Shaping a minibinder for a PadR-family regulator

The starting design is a 68-residue, three-helix minibinder that lays its third helix across the helices of its target, a bacterial transcription regulator PadR N-terminal domain-containing protein. All structures and binding effects here are predicted by computer rather than measured in a laboratory.

Target: MTTGQIAREIHLAFWKVHILHHAEERPIYGQWLLEELRRHGFHVSPGTLYPLLARMSADGWLRAASRSKAPASPKARREFVLTARGARALTELRQQVDELHREVVREAKTKR

Starting design: SDEILSAIESVIATAKRRGNKEIESFAKSLKKEYESEVKKNGGSLSPEESTMFLFLIFLLRLLLIFAQ

The two are predicted to dock like this:
């Protein structure tokens, strides 16, 4: 694995975390998410984001939500919701963040 | 005891169990870097160096969450 490859995977992991975080609160869709990520300083294109959502759905982190019978949208707006696997990933992540916090605080208070 | 070394070894073991050779290889390289820095510094790291290794360990664990 090259240094460039690992850096790209880390960036993807942070995008995935952001996506899961928002999907936990509500169904998400590409255009809304694109604006949300850009507001947080992530420079992401539709050509990157939409394949990422499809991949996260294929990997079981998200699932496509049923389309409403009522919407008159001519384009198939695909909404995604969090799966149980995605929820467990968020739980595991939060545990890792808590552990990092404790370890860093311990280093600041004690020598090791 | 050496909590940073134990954490790196835990990451290596987890990557191996999940068949992720790329993360396993990177974690083994991180272990070598850690051991070299500890030896060079006479058995301990500065708080800044320790925090850097803790952060790198966290990043590897983050990658492992999505590599299942």
């Amino acid at each position: 694995m090259t240094t460039g490859q690992i850096a790209r995977e880390i960036h993807l992991a942070f995008w995935k975390v952001h996506i899961l975080h928002h999907a936990e609160e509500r169904p998400i869709y590409g255009q809304w998410l694109l604006e949300e990520l850009r507001r947080h300083g992530f420079h992401v294109s539709p050509g990157t984001l939409y394949p990422l959502l499809a991949r996260m759905s294929a990997d079981g982190w998200l699932r496509a939500a049923s389309r409403s019978k009522a919407p008159a949208s001519p384009k198939a707006r695909r909404e995604f919701v969090l799966t149980a696997r995605g929820a467990r990933a968020l739980t595991e992540l939060r545990q890792q963040v808590d552990e990092l916090h404790r370890e860093v605080v311990r280093e600041a208070k004690t020598k090791r | 005891s050496d909590e940073i070394l134990s954490a790196i070894e835990s990451v290596i073991a987890t990557a191996k169990r999940r068949g992720n050779k790329e993360i396993e290889s990177f974690a083994k390289s991180l272990k070598k870097e850690y051991e070299s820095e500890v030896k060079k510094n006479g058995g301990s790291l500065s708080p800044e160096e320790s925090t850097m290794f803790l952060f790198l360990i966290f990043l590897l664990r983050l990658l492992l969450i999505f590599a299942q």

Binder residues Phe58, Leu59, Leu62, Leu63, Ile65 and Phe66 cover a largely hydrophobic surface that includes target Ile10, Ala13, Phe14, Trp61 and Leu93. Binder Ser50, Thr51 and Leu54 meet a more acidic stretch around target Glu103 and Glu107. Each mutant below alters the working design, meaning the best binder so far.

1. Problem: Binder Leu54 rests against target Glu103. Is predicted binding impaired by changing leucine 54 to aspartate? Solution: Yes, it is impaired, and leucine stays. No reliable bound arrangement emerges, plausibly because the acidic surface repels the new negative charge.

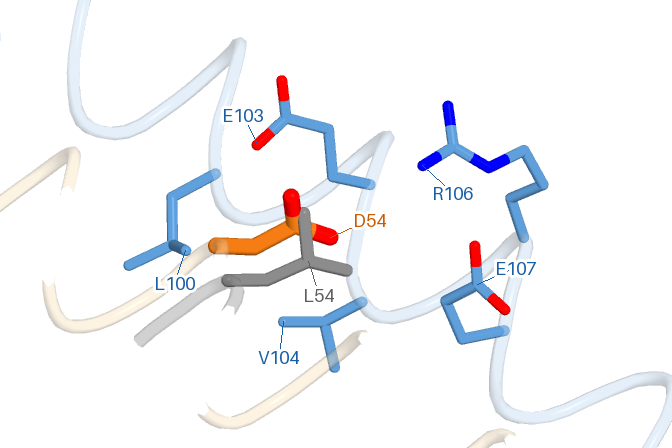
Leucine 54 to aspartate near target Glu103 and Glu107, with the old side chain gray, the new one orange and target residues blue. The close-ups each come from a single predicted structure, whose polar contacts are dashed; the description keeps to bonds found in a majority of the models.

2. Problem: Binder Leu54 touches target Glu103, and Leu62 touches target Ala13 and Phe14. Do leucine 54 to threonine and leucine 62 to isoleucine make a better or worse binder? Solution: Neither; predicted binding stays comparable, and the pair is not adopted. Thr54 still meets target Glu103, while Ile62 shifts to target Leu93 and Gln96. These uncharged replacements seem tolerable together.

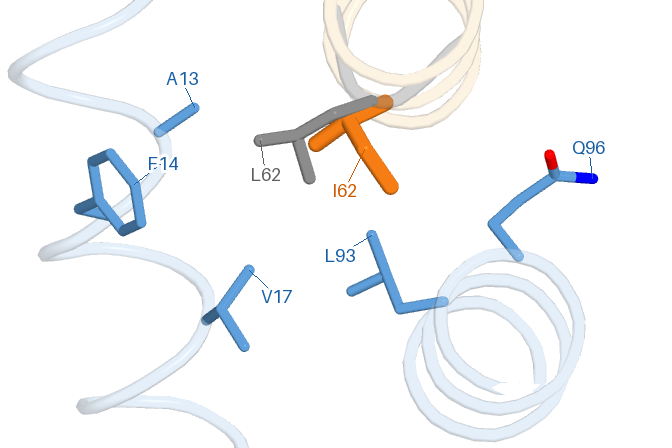
Leucine 62 to isoleucine among target Ala13, Phe14, Leu93 and Gln96.

3. Problem: How does changing leucine 54 to tyrosine, again beside target Glu103, compare with the working design? Solution: It wins on predicted affinity and is carried forward. Tyr54 lies against target Glu103 and Glu107 and hydrogen-bonds to target Arg106. Its ring probably adds packing surface while its hydroxyl suits the polar surroundings.

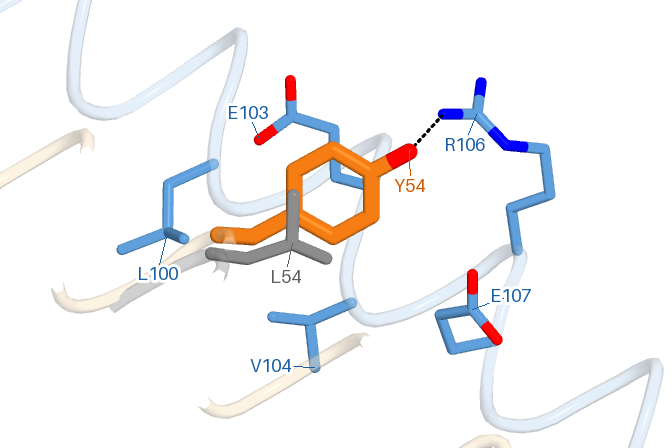
Leucine 54 to tyrosine beside target Glu103, Arg106 and Glu107.

4. Problem: Binder Leu63 nestles against target Ile6, Glu9 and Ile10. Does leucine 63 to tyrosine impair binding? Solution: Yes, severely in the prediction, so leucine remains. The mutant finds no convincing placement, perhaps because the ring is too bulky for this spot.

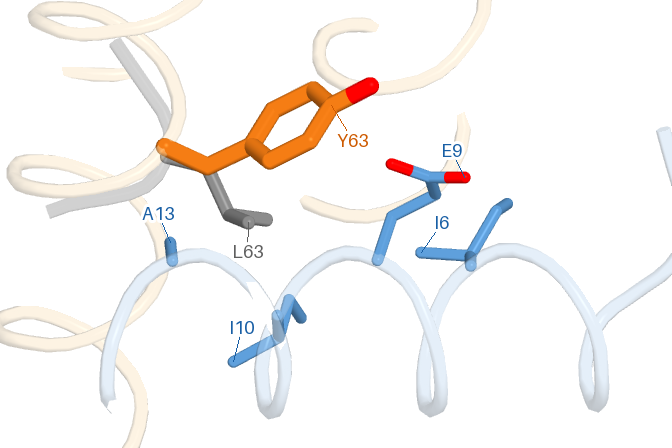
Leucine 63 to tyrosine near target Ile6, Glu9 and Ile10.

5. Problem: Binder Leu62 covers target Ala13 and Phe14. Does leucine 62 to glycine give a better or worse binder? Solution: A far worse one, as modelled, and it is dropped. How it docks is uncertain. Glycine removes the hydrophobic side chain and may also loosen the helix.

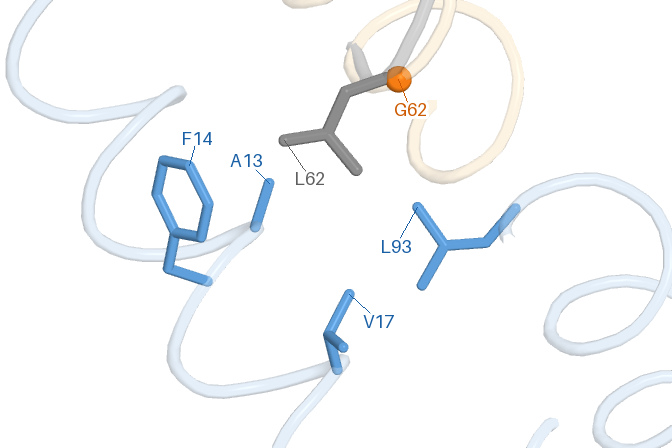
Leucine 62 to glycine, overlaid on the earlier pose near target Ala13 and Phe14.

6. Problem: Binder Ala7 has no lasting target contact, while Pro47 touches target Glu107 and Lys111. How does combining alanine 7 to lysine with proline 47 to serine measure up? Solution: It is predicted to outperform the working design, and both mutations are kept. Lys7 forms salt bridges with target Glu99 and Glu103, despite nearby target Arg102, while Ser47 has no steady partner. The bridges may explain the gain, but neither mutation is tested alone.

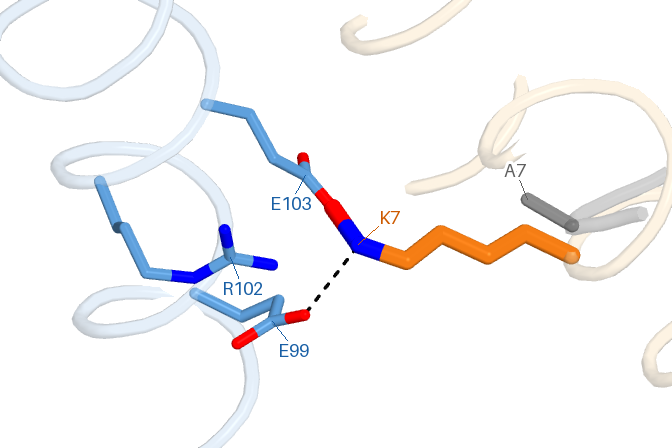
Alanine 7 to lysine near target Glu99, Arg102 and Glu103.

7. Problem: Binder Phe66 sits among target Ala13, Lys16, Val17, Leu20 and Trp61. Is binding weakened by phenylalanine 66 to valine? Solution: Yes, predicted binding falls sharply, and phenylalanine stays. Val66 touches target Ala13 and Lys16, making a backbone hydrogen bond to the latter, but seems too short to reach the rest of the pocket.

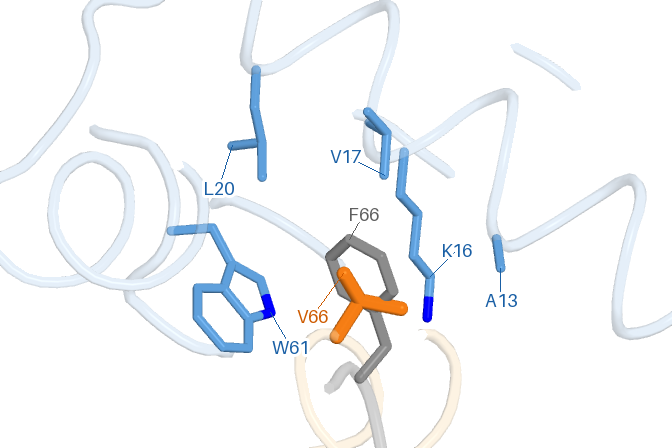
Phenylalanine 66 to valine among target Lys16, Val17, Leu20 and Trp61.

8. Problem: Binder Phe66 occupies that same pocket, with Leu62 against target Ala13 and Phe14. Do leucine 62 to valine and phenylalanine 66 to methionine help or hurt? Solution: They help predicted binding, and both join the working design. Val62 meets target Ala13 and Leu93, while Met66 reaches target Lys16, Trp61 and Leu93. Long, flexible methionine may fit well beside a smaller neighbor, though the credit belongs to the pair.

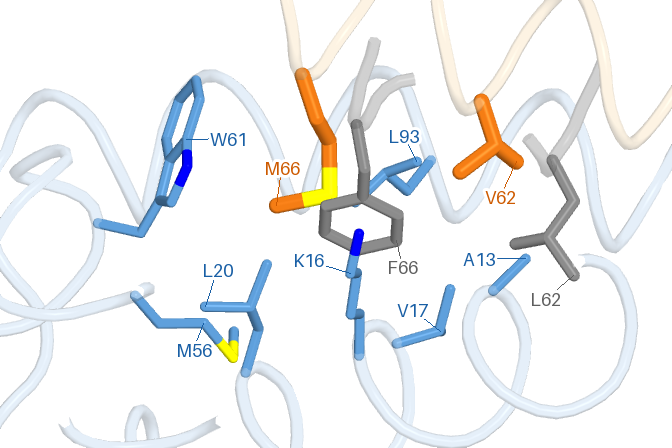
Leucine 62 to valine and phenylalanine 66 to methionine near target Ala13, Trp61 and Leu93.

9. Problem: Binder Tyr54 now leans on target Glu103 and Val104. How does tyrosine 54 to lysine compare? Solution: Its computed affinity falls far short, so tyrosine is retained. Lys54 keeps both contacts and adds a hydrogen bond to the backbone of target Glu103, so the contacts do not explain the loss. Opposite charge alone appears insufficient here.

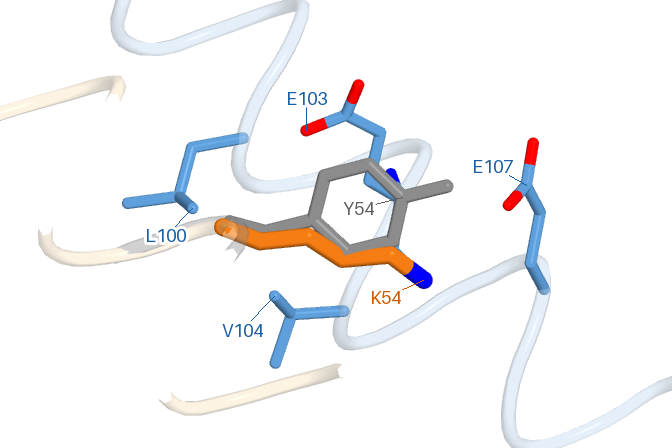
Tyrosine 54 to lysine beside target Glu103 and Val104.

10. Problem: Binder Thr51 contacts target Val104. Does binding suffer on changing threonine 51 to valine? Solution: Not at all; it is predicted to improve, and valine is adopted. Val51 rests on target Glu107, which now hydrogen-bonds with binder Ser47, and binder Glu3 regains a salt bridge to target Arg106. Swapping a hydroxyl for a methyl may seat this end of the helix better.

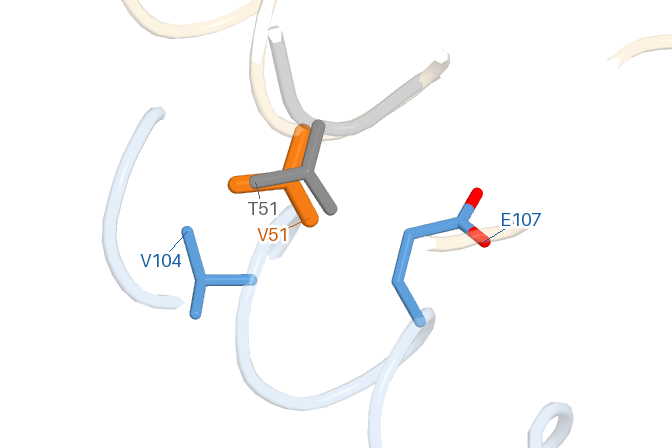
Threonine 51 to valine near target Val104 and Glu107.

11. Problem: Binder Lys7 pairs with target Glu99 and Glu103, and Phe55 covers target Ile10, Phe14 and Leu100. Do lysine 7 to tyrosine and phenylalanine 55 to glycine make a stronger or weaker binder? Solution: A much weaker one is predicted, and neither is kept. Tyr7 offers a hydrogen bond to target Glu99 in place of the salt bridges, and Gly55 only grazes target Leu100. Lost attraction and lost packing could both contribute.

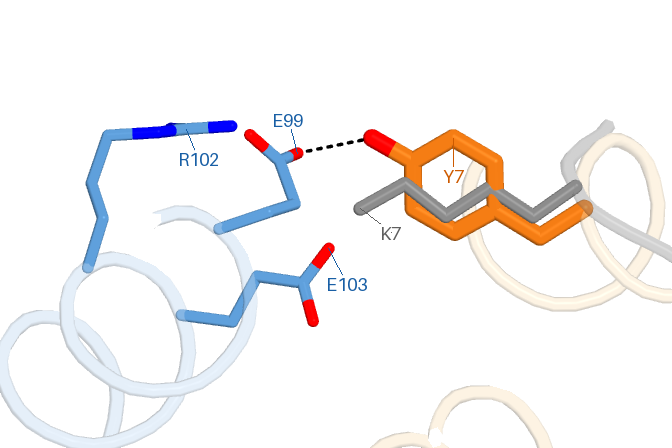
Lysine 7 to tyrosine near target Glu99 and Glu103.

12. Problem: Binder Arg61 hydrogen-bonds to target Gln96 and forms a salt bridge with target Glu99. How does arginine 61 to glutamate fare against the working design? Solution: It trails far behind in predicted affinity and is set aside. Glu61 still touches target Gln96 but makes neither polar link, and its negative charge probably suits this acidic neighborhood poorly.

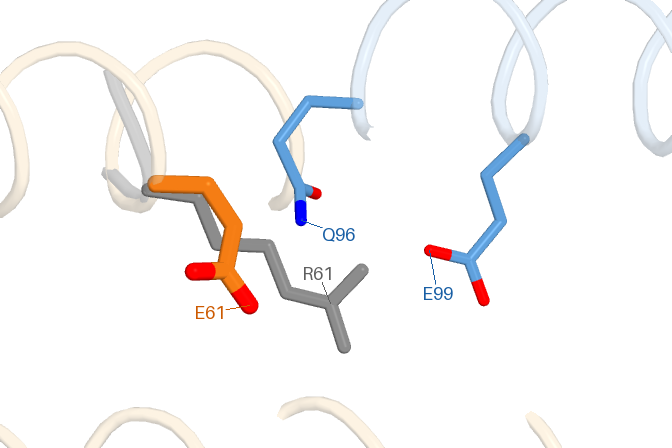
Arginine 61 to glutamate beside target Gln96 and Glu99.

13. Problem: Binder Tyr54 engages target Glu103, Arg106 and Glu107, while Met66 meets target Lys16, Trp61 and Leu93. Is binding impaired by tyrosine 54 to lysine plus methionine 66 to arginine? Solution: Yes, modelled binding is greatly impaired, and both are rejected. No dependable complex emerges. Lys54 already fares badly alone, and Arg66 may add the cost of putting charge in a mostly oily pocket.

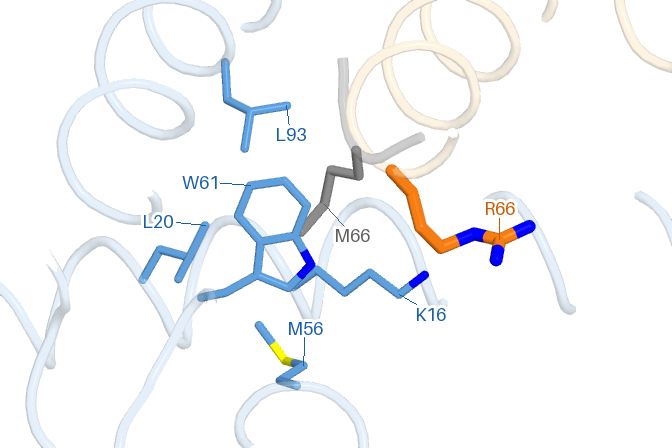
Methionine 66 to arginine, overlaid on the earlier pose near target Lys16, Trp61 and Leu93.

14. Problem: Binder Lys7 bridges target Glu99 and Glu103. Is the binder better or worse after changing lysine 7 to arginine? Solution: Far worse in the prediction, so lysine stays. Arg7 keeps both bridges, but binder Tyr54 loses its hydrogen bond to target Arg106, and binder Arg61 its bridge to target Glu99. The broader charged group may disturb its neighbors.

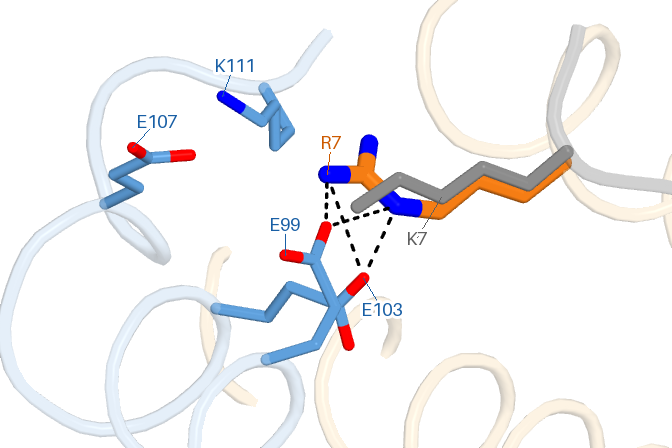
Lysine 7 to arginine near target Glu99 and Glu103.

15. Problem: Binder Val51 sits against target Glu107. Where does valine 51 to methionine stand relative to the working design? Solution: It matches it closely in expected affinity, so valine remains. Met51 spreads across target Val104, Glu107 and Ala108, but the extra reach brings no apparent benefit.

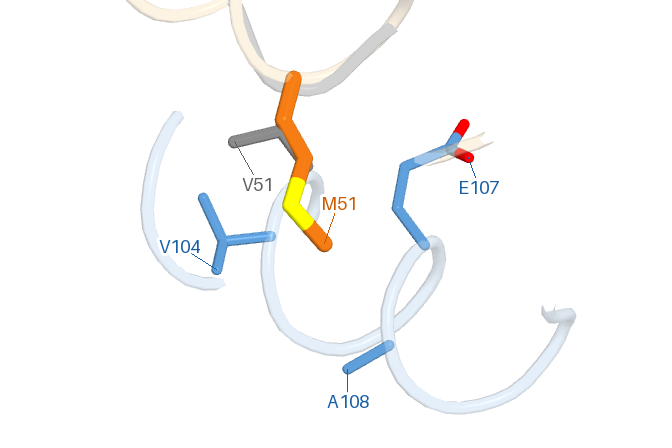
Valine 51 to methionine beside target Val104, Glu107 and Ala108.

16. Problem: Binder Ile65 touches target Ala89, Glu92 and Leu93, and Met66 touches target Lys16, Trp61 and Leu93. Do isoleucine 65 to arginine and methionine 66 to lysine weaken binding? Solution: Yes, the predicted loss is large, and neither is adopted. The binder has no well-defined position, likely because this surface favors hydrophobic partners, although the two effects cannot be separated.

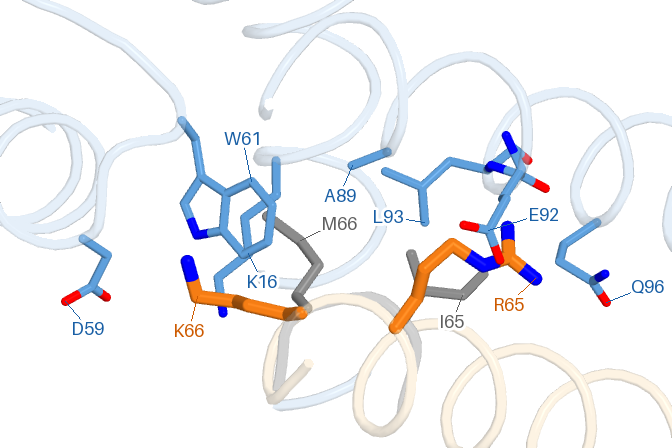
Isoleucine 65 to arginine and methionine 66 to lysine, overlaid on the earlier pose near target Trp61 and Leu93.

17. Problem: Binder Glu3 pairs with target Arg106, and Lys7 with target Glu99 and Glu103. Do glutamate 3 to lysine and lysine 7 to glutamate improve or worsen the binder? Solution: They greatly worsen predicted binding and are discarded. Lys3 takes over the bridges to both target glutamates, but Glu7 sits near those same acids and is probably repelled. Binder Ser47 also loses its hydrogen bonds. Net charge is unchanged, suggesting that placement matters.

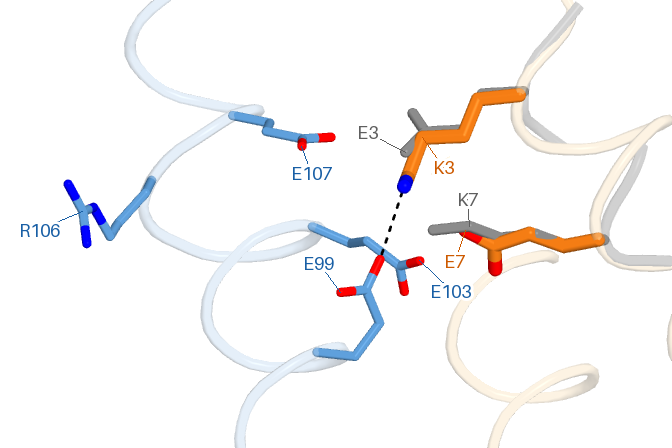
Glutamate 3 to lysine and lysine 7 to glutamate near target Glu99, Glu103 and Arg106.

18. Problem: Binder Ser47 hydrogen-bonds to target Glu107, and Leu59 lies against target Glu9 and Ile10. How does serine 47 to tyrosine with leucine 59 to asparagine compare? Solution: It falls short in computed affinity, leaving the working design unchanged. Tyr47 touches target Glu107 and Ala108 without those hydrogen bonds, while polar Asn59 faces nonpolar target Ile10 and Ala13. Either could be responsible.

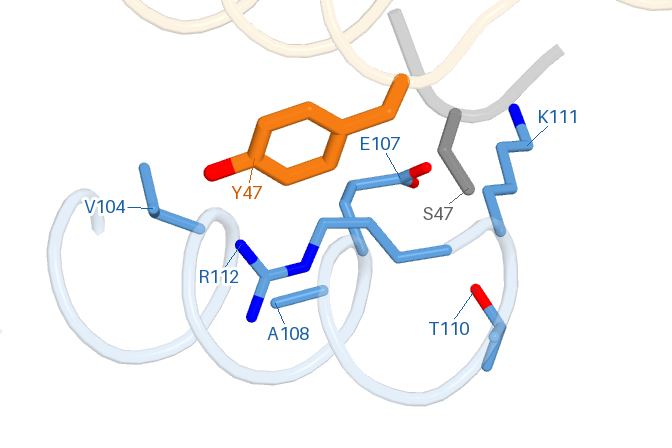
Serine 47 to tyrosine near target Glu107, Ala108 and Lys111.

The best design overall is mutant 10, which is predicted to bind far better than the start, with a confidently modelled interface. It carries alanine 7 to lysine, proline 47 to serine, threonine 51 to valine, leucine 54 to tyrosine, leucine 62 to valine and phenylalanine 66 to methionine.

Final design: SDEILSKIESVIATAKRRGNKEIESFAKSLKKEYESEVKKNGGSLSSEESVMFYFLIFLLRVLLIMAQ

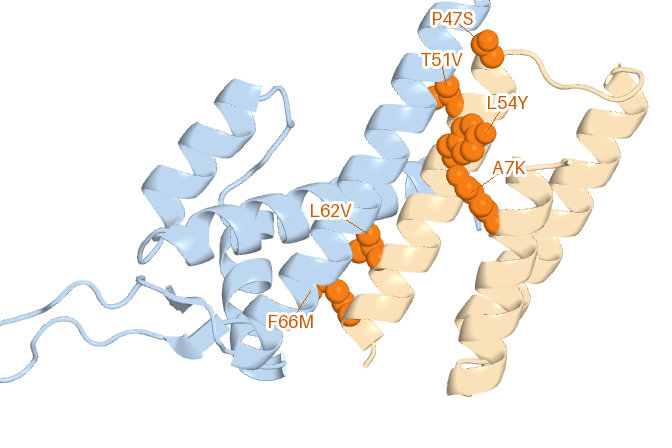
The final complex, with the target pale blue, the binder pale orange and side chains that differ from the start as orange spheres.

The predictions favor a helix with a hydrophobic face, carried by binder Phe55, Phe58, Leu59, Val62, Ile65 and Met66. Position 62 suits a branched aliphatic side chain, and position 66 a nonpolar one long enough to reach target Trp61. Along the target's acidic stretch, they favor binder tyrosine at 54, valine or methionine at 51 and a hydrogen-bonding serine at 47. Charges look best when precisely placed, with binder Lys7 and Arg61 facing target glutamates and binder Glu3 facing target Arg106.

In the binder, the predictions argue against aspartate or lysine at 54, glutamate at 61, glycine at 62, a bulky ring at 63, valine at 66 and even the conservative arginine at 7. Paired mutations also caution, less directly, against stripping the side chain from 55, making 59 polar, or putting charge at 65 and 66.